Client: My target is the ribonuclease VapC from Pseudomonadota: MVKPLFDTNVLVDYLNAVPEARTELQRYTEKAISIITWMEVMVGVNQDLEAATRSFLSGFDLIGVDERIAERAVSLRRNHRIKLPDAIIRATAQVHAMLLVTRNIRDFPAGDPGIRAPYKL

My starting design is a 90-residue minibinder: SDKEIRKLAAKIFKELKKAMPEHAEIIEGFEKTKGKSTALQEGKNLTMMIRAAEFHAPPGTISKKLEKLFKKMEKLVDIKEKAEKKEKNQ

The predicted pose of the binder on its target:
């Protein structure tokens, strides 16, 4: 079974009570996120929610950016003109052979079989 | 009404602490901030706090009763947000 790496928008959707995001997160027992997603979620929440948000994020395997991921992200950015944060997230999933789960498949290279877009808002 | 939002928030906090006693410290910490924000912002932040705490909870931890209170809060927040937009546009 392929391990999911969740994009930022799915986590934010969950925190905003989007039922499709809750359903998607419940599909998997083991879940990962990029350090980029961790940072984006933490930046986006009110400071009063910080402790609760850290607890939520602790439920995901956190993957940092090493040289392999960085090299892949540079290539993705150059070849597909996607934003660097998205390139790092996609590169993380590629290097670790994970399924990237996102709401907005358009943020990533077209026709990528390693990407799942389970719902639209 | 701001008063309805804050009264409902207090009821939700009480029920949530009972439903998730292992998260009571986080919930109480958030509860102590309620005087520092508008009623609208408190309602929005409460939504996020509930989902963050619920993530680690077994299925069914959030009762039907508590879900109903939460949906009522979402409705009050939406109504107030729309009303504030109309006031700004006048």
């Amino acid at each position: 079974m392929v391990k999911p790496l969740f994009d930022t928008n799915v986590l934010v959707d969950y925190l905003n009570a989007v039922p499709e995001a809750r359903t998607e997160l419940q599909r998997y027992t083991e879940k990962a996120i990029s350090i980029i997603t961790w940072m984006e979620v933490m930046v986006g929440v009110n400071q009063d929610l910080e402790a609760a948000t850290r607890s939520f994020l602790s439920g995901f395997d956190l993957i940092g950016v090493d040289e392999r991921i960085a090299e892949r992200a540079v290539s993705l950015r150059r070849n597909h003109r996607i934003k660097l944060p998205d390139a790092i997230i996609r590169a993380t999933a590629q290097v670790h052979a994970m399924l990237l789960v996102t709401r907005n498949i358009r943020d990533f290279p077209a026709g990528d079989p390693g990407i799942r877009a389970p719902y639209k808002l | 009404s701001d008063k309805e939002i804050r009264k409902l928030a207090a009821k939700i906090f009480k029920e949530l602490k009972k439903a998730m006693p292992e998260h009571a410290e986080i919930i109480e910490g958030f509860e102590k901030t309620k005087g520092k924000s508008t009623a609208l912002q408190e309602g929005k932040n409460l939504t996020m706090m509930i989902r963050a705490a619920e993530f680690h909870a077994p299925p069914g931890t959030i009762s039907k009763k508590l879900e109903k209170l939460f949906k009522k809060m979402e409705k009050l927040v939406d109504i107030k947000e729309k009303a504030e937009k109309k006031e700004k546009n006048q």

Where does it sit?

Consultant: On a mostly helical patch. The binder's third helix lies across the target's Tyr14, Leu15, Leu49, Ala52 and Phe56, while its second helix meets the target's Asp48, Leu49 and Ala52. All structures and outcomes here are computed, not measured.

Client: Does asparagine in place of the binder's His56 bring about stronger binding than the start?

Consultant: Yes, stronger binding is predicted, and this variant becomes the current lead. Both side chains hydrogen-bond from a loop to the backbone of the target's Ser55, but only histidine also rests against it. Binder contacts with the target's Leu15 and Gly59 disappear too. Perhaps the smaller amide supplies the same bond with an easier fit.

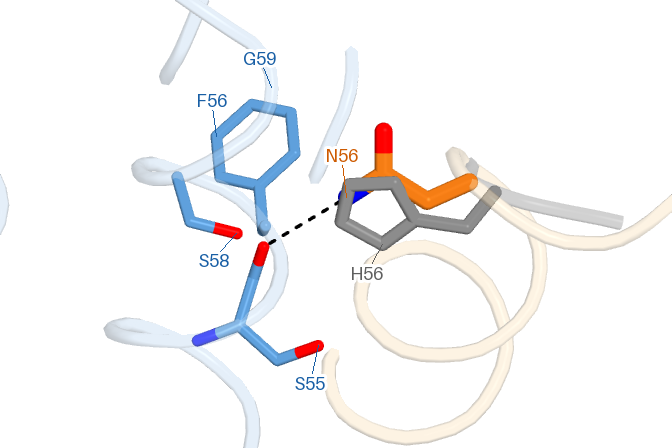
Asparagine in place of His56, near the target's Ser55 and Phe56, with the old side chain gray, the new one orange and target residues blue. The close-ups each come from a single predicted structure, whose polar contacts are dashed; the discussion ignores those that don't recur across predictions.

Client: Is the effect of threonine in place of Asn45 on affinity positive, negative or null?

Consultant: Negative in the prediction, so Asn45 stays. Either residue touches the target's Leu49 from the third helix, but the binder's Phe30 loses that leucine and its Thr33 loses the target's Asp48. Threonine branches close to the backbone, which may disturb how the two helices sit.

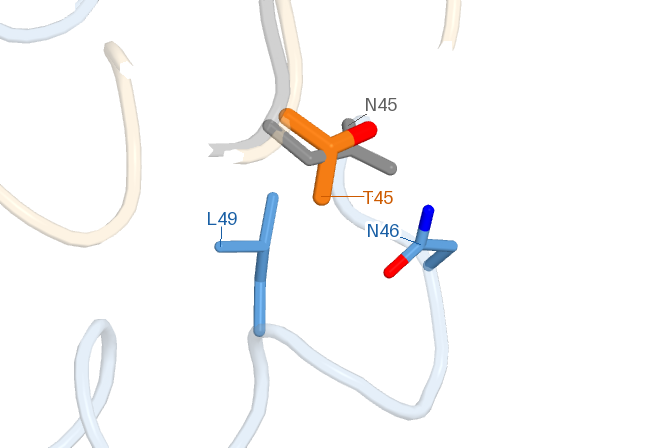
Threonine in place of Asn45, beside the target's Asn46 and Leu49.

Client: How do lysine in place of Thr33 and isoleucine in place of Arg51 together affect the bound state?

Consultant: The modelled bound state is greatly destabilised, and neither is kept. In the lead, Thr33 touches the target's Asp48, while Arg51 lies against the target's Tyr14 and Ala17. The variant cannot be placed reliably, and the damage cannot be assigned to either substitution alone.

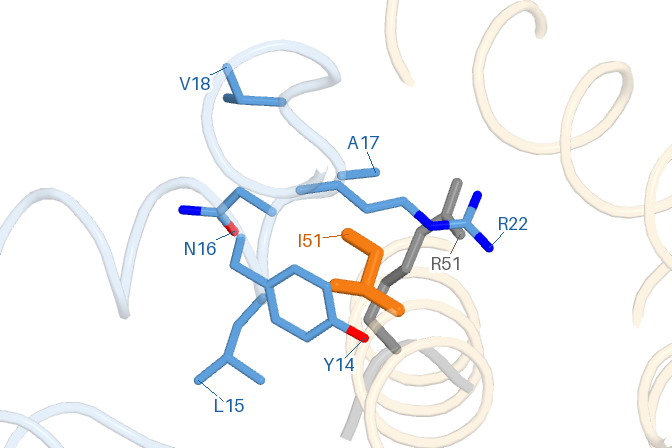
Isoleucine in place of Arg51, overlaid on the earlier design's pose near the target's Tyr14, Ala17 and Arg22.

Client: Does phenylalanine in place of Thr47 strengthen binding over the current lead?

Consultant: No, predicted binding weakens. Thr47, on the third helix, only grazes the target's Leu15, Asn16 and Ala17, and the ring finds no lasting partner. The binder's Arg51 and Glu74 both lose the target's Ala17, so the ring may unsettle this edge without adding anything.

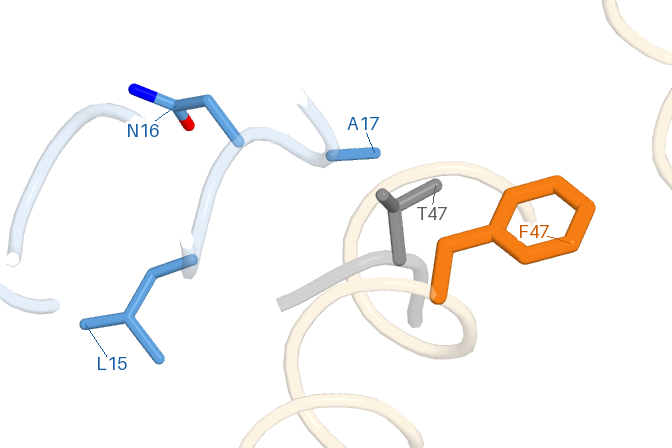
Phenylalanine in place of Thr47, near the target's Leu15, Asn16 and Ala17.

Client: What is the effect on affinity of tryptophan in place of Thr47 with tyrosine in place of Asn56?

Consultant: Strongly negative, as computed, and both are set aside. No trustworthy arrangement of the complex emerges. Large rings replace a peripheral threonine and the asparagine that bonds to the target's Ser55 backbone. Crowding is plausible at either position, but this variant cannot separate them.

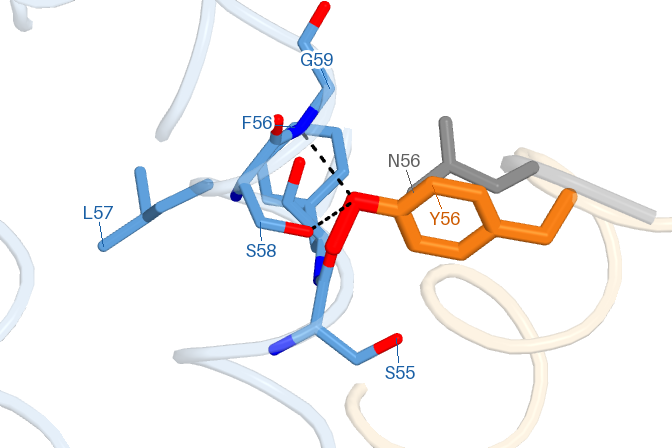
Tyrosine in place of Asn56, near the target's Ser55, Phe56 and Gly59.

Client: How would you characterise the impact of valine in place of Ile26 on the bound state?

Consultant: It is essentially unaltered in the prediction, so the lead stands. Isoleucine reaches from the second helix to the target's Ala51 and Ala52. Valine, a carbon shorter, holds neither consistently, suggesting that this packing contributes little.

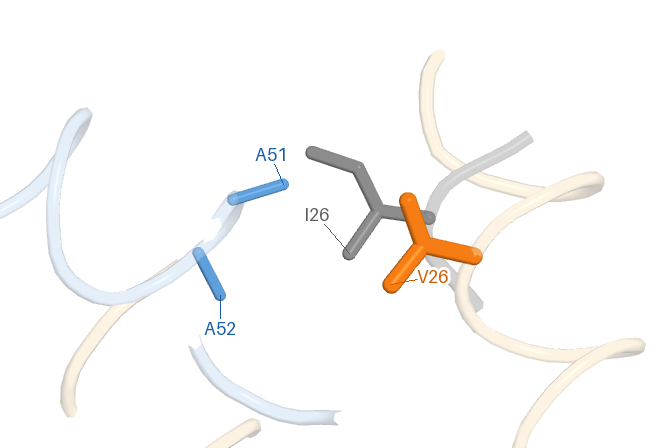
Valine in place of Ile26, near the target's Ala51 and Ala52.

Client: Does aspartate in place of Glu67 give stronger binding?

Consultant: No; predicted binding about matches the current lead, which keeps Glu67. From the fourth helix, glutamate forms a salt bridge with the target's Arg22, and the shorter aspartate loses it. Such bridges often yield little because water competes for both charges, which may apply here.

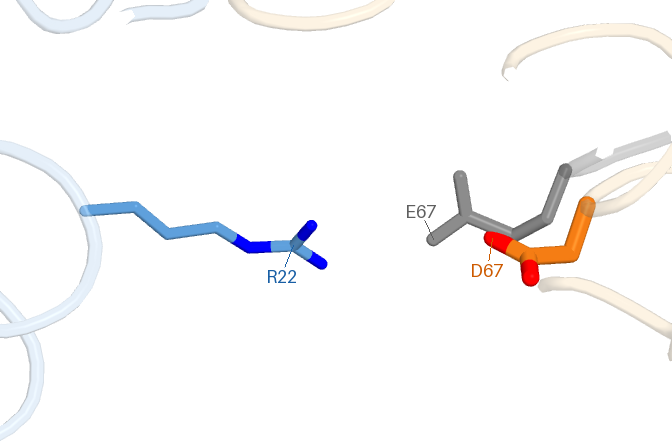
Aspartate in place of Glu67, with the target's Arg22.

Client: Is tyrosine in place of Ile26 positive, negative or null for affinity?

Consultant: Null, or nearly so, by prediction, and isoleucine stays. Tyrosine covers the same target residues, Ala51 and Ala52, without gaining a partner. With both a smaller and a larger side chain accepted, this position looks permissive.

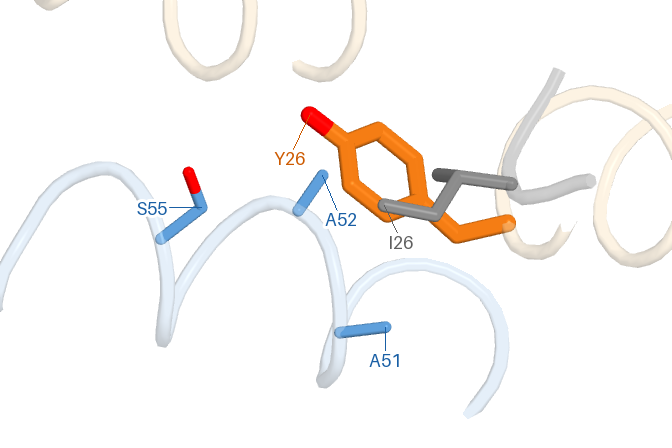
Tyrosine in place of Ile26, near the target's Ala51, Ala52 and Ser55.

Client: What does leucine in place of Phe30 do to the bound state?

Consultant: The computed bound state is about the same, so the lead is unchanged. Both residues lean from the second helix onto the target's Leu49. In this setting, an aliphatic side chain seems to serve as well as a ring.

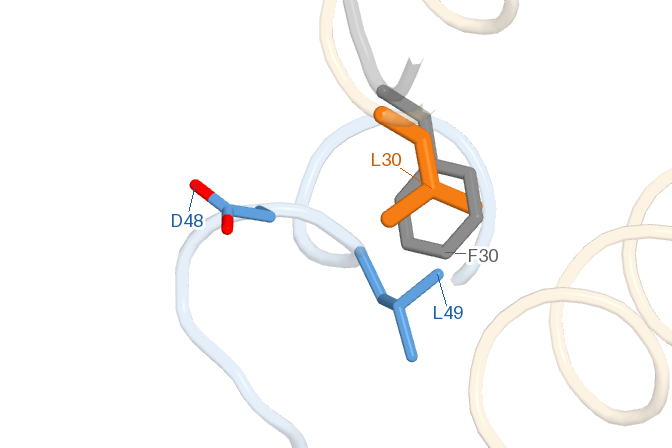
Leucine in place of Phe30, beside the target's Asp48 and Leu49.

Client: Does asparagine in place of Phe30 bring about stronger binding?

Consultant: No; expected binding is level with the lead, and it is not adopted. Asparagine trades the target's Leu49 for packing and a hydrogen bond with the neighbouring Asp48. The binder's Asn45 likewise leaves that leucine and bonds to the target's Asn46, while the binder's Ile26 and Thr33 lose some packing. The polar gains may offset those losses.

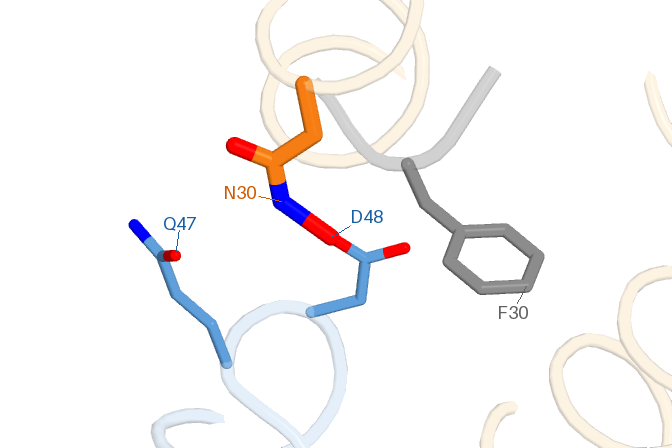
Asparagine in place of Phe30, with the old binder overlaid on the new pose, near the target's Gln47 and Asp48.

Client: Which way does phenylalanine in place of Asn45 move affinity, if at all?

Consultant: The predicted effect is strongly negative. Asparagine fits against the target's Leu49, whereas this variant has no dependable placement to inspect. Since threonine also did worse, I infer that the position suits a compact polar residue without branching next to the backbone.

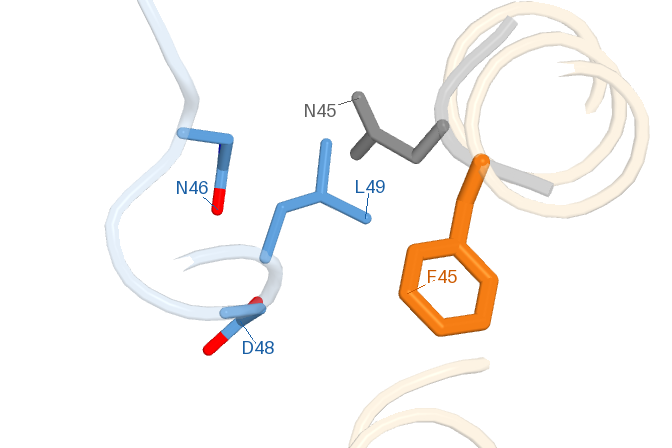
Phenylalanine in place of Asn45, overlaid on the earlier design's pose near the target's Asn46, Asp48 and Leu49.

Client: How does valine in place of Arg51 affect the bound state?

Consultant: It is effectively unaltered as modelled, and Arg51 remains. Valine retains the packing and backbone hydrogen bond with the target's Tyr14, and exchanges the target's Ala17 for its Leu15. It also removes a positive charge near the target's Arg22, without net benefit. Arginine looks dispensable, perhaps because a backbone bond needs no particular side chain.

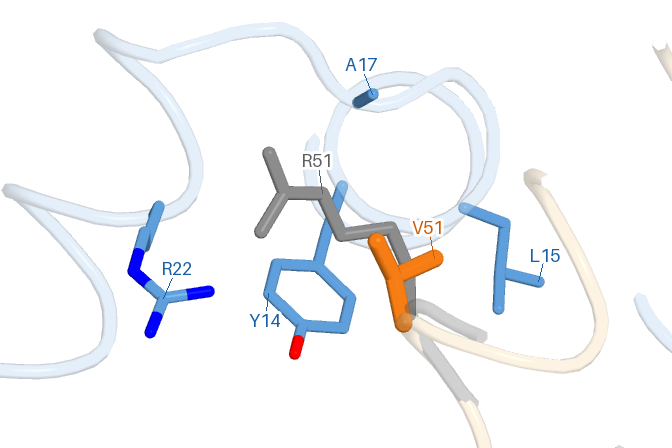
Valine in place of Arg51, near the target's Tyr14, Leu15, Ala17 and Arg22.

Client: Does serine in place of Phe55 give stronger binding than the current lead?

Consultant: No, predicted binding weakens sharply. The ring projects from the third helix into a pocket formed by the target's Tyr14, Leu25, Lys31, Phe56 and Phe60. With serine, the binder's position becomes uncertain. A small hydroxyl group presumably cannot fill that largely hydrophobic space.

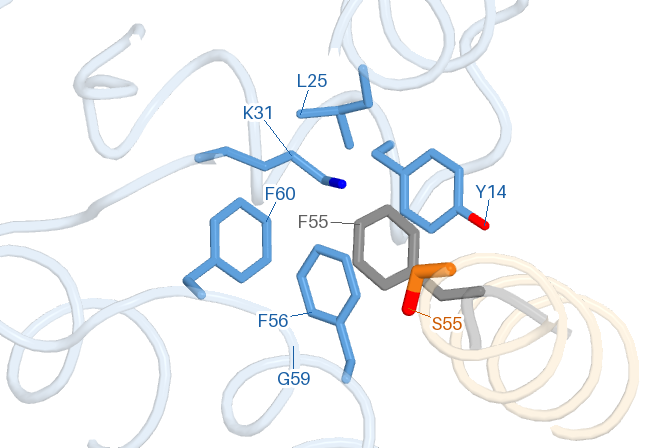
Serine in place of Phe55, among the target's Tyr14, Leu25, Phe56 and Phe60.

Client: Is the effect of leucine in place of Ala53 on affinity positive, negative or null?

Consultant: Strongly positive in the prediction, making this variant the current lead. Alanine has no stable contact from its place on the third helix, while leucine reaches the target's Ala52. The binder's Glu74 loses the target's Ala17, but burying more nonpolar surface near the centre of the site probably matters more.

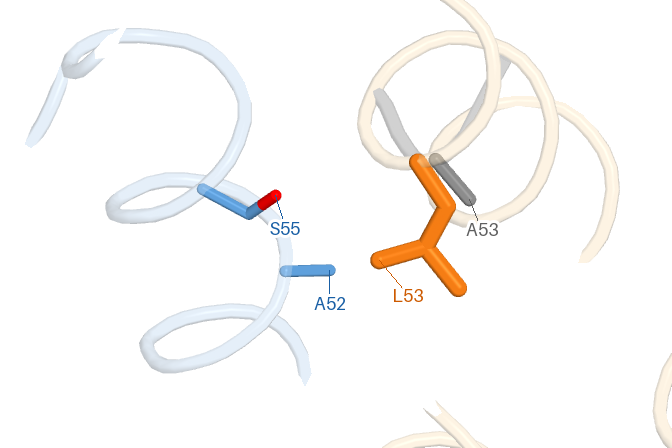
Leucine in place of Ala53, near the target's Ala52 and Ser55.

Client: How would you characterise the bound state with glutamate in place of Phe55?

Consultant: Severely destabilised, as computed, so Phe55 stays. Glutamate puts a charge where the ring met the target's Tyr14, Leu25, Phe56 and Phe60, and no convincing complex results. The target's Lys31 is nearby but apparently cannot compensate. As with serine, the pocket seems to need hydrophobic bulk.

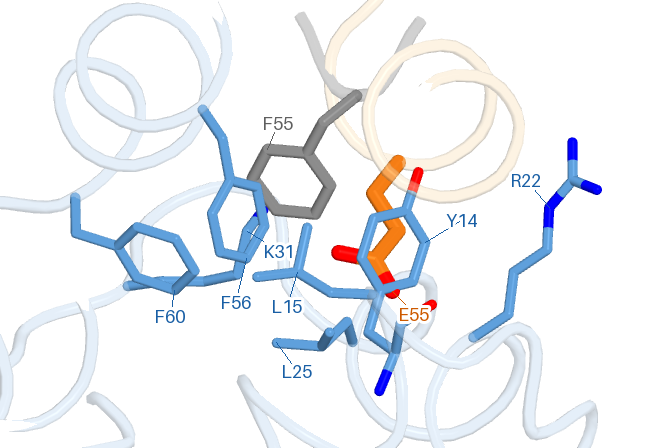
Glutamate in place of Phe55, overlaid on the earlier design's pose among the target's Tyr14, Lys31, Phe56 and Phe60.

Client: With Leu53 now in the binder, does leucine in place of Phe30 strengthen binding?

Consultant: Yes, stronger binding is predicted, and this becomes the current lead. Leucine touches the target's Asp48 and Leu49, just as phenylalanine does in this background. The differences lie elsewhere: the binder's Asn45 gains the target's Asn46, and the binder's Met49 shifts from the target's Leu49 to its Ala52. The same substitution was neutral earlier, so its value appears to depend on Leu53, perhaps through repacking.

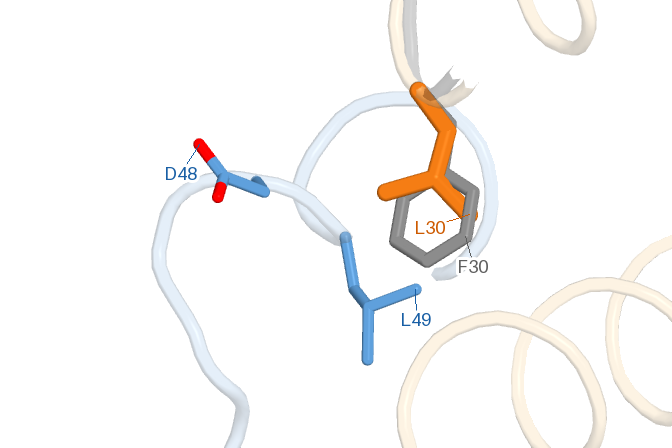
Leucine in place of Phe30, with the target's Asp48 and Leu49.

Client: What is the effect on affinity of proline in place of the binder's Ala52?

Consultant: Heavily negative, by prediction. This alanine sits in the third helix directly against the target's own Ala52. The proline variant has no reliable docked position. Proline lacks the amide hydrogen that helical bonding requires, so it probably distorts the helix carrying the binder's Leu53 and Phe55.

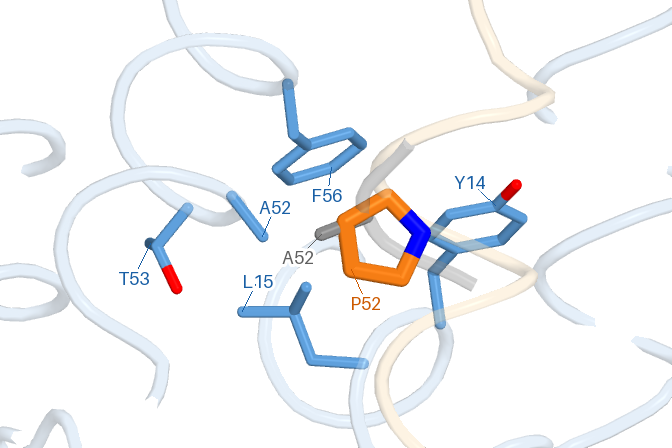
Proline in place of the binder's Ala52, near the target's Leu15, Ala52 and Phe56.

Client: And how does threonine in place of the binder's Ala52 affect the bound state?

Consultant: The modelled state is greatly destabilised, so alanine is retained. Threonine still meets the target's Ala52 and adds its Phe56. The binder's Arg51 gains a hydrogen bond to the target's Leu15 backbone, while the binder's Asn45 loses the target's Asn46. These contacts do not explain so large a drop; the space may simply be too tight for a branched residue.

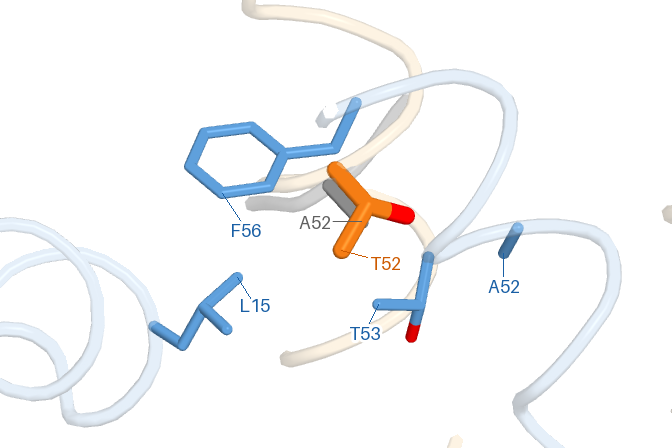
Threonine in place of the binder's Ala52, near the target's Ala52, Thr53 and Phe56.

Client: Do tyrosine in place of Ser37 and leucine in place of Thr47 together give stronger binding?

Consultant: Yes, predicted binding is stronger, and both are carried forward. Serine has no regular partner, whereas tyrosine extends from the loop to hydrogen-bond with the target's Asn46 and Asp48, also resting on the latter. The binder's Lys36 gains a salt bridge to that aspartate, and its Arg51 gains packing on the target's Leu15 and a bond to that residue's backbone. Arg51 is also no longer close to the target's Arg22, though the binder's Asn45 loses the target's Asn46. Leu47, like the threonine, makes no persistent contact. The loop's new bonds are a plausible explanation, but neither substitution is tested alone.

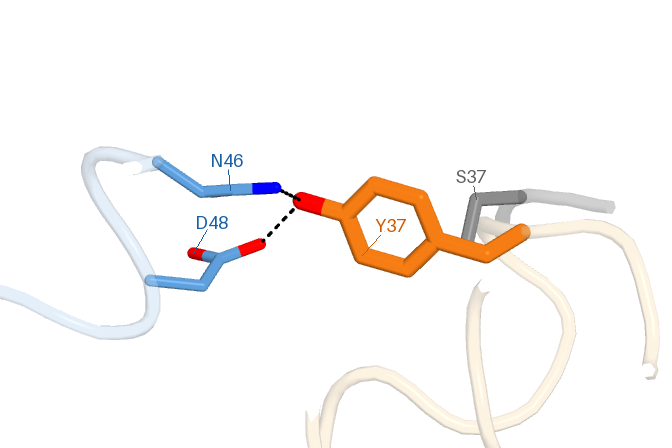
Tyrosine in place of Ser37, beside the target's Asn46 and Asp48.

Client: Which design comes out best overall?

Consultant: The one carrying Leu30, Tyr37, Leu47, Leu53 and Asn56. Its interface is confidently modelled, and its predicted binding is far better than the start's. Its sequence is: SDKEIRKLAAKIFKELKKAMPEHAEIIEGLEKTKGKYTALQEGKNLLMMIRALEFNAPPGTISKKLEKLFKKMEKLVDIKEKAEKKEKNQ

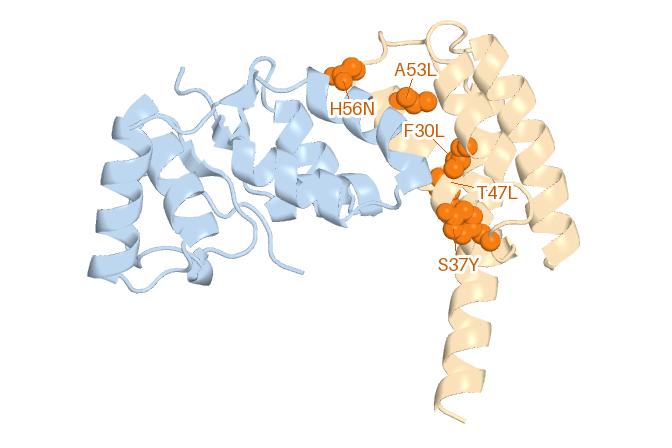
The whole final complex, with the target pale blue, the binder pale orange and side chains that differ from the start as orange spheres.

Client: So what does this target want from a binder?

Consultant: The predictions favor an intact third helix with closely fitted nonpolar side chains: Phe55 in the pocket around the target's Tyr14, Phe56 and Phe60, then a small alanine at binder position 52 and a larger leucine at 53, both against the target's Ala52. Once Leu53 is present, they prefer leucine to phenylalanine at binder position 30.

Around that core, they favor compact asparagines at binder positions 45 and 56, and the pairing of Tyr37 with Leu47, in which the binder's loop engages the target's Asn46 and Asp48. Binder positions 26, 51 and 67 tolerate the single substitutions tried.

They argue against serine or glutamate at binder position 55, proline or threonine at 52, threonine or phenylalanine at 45, and phenylalanine at 47. Added bulk seems to pay only where it has both room and a partner to reach.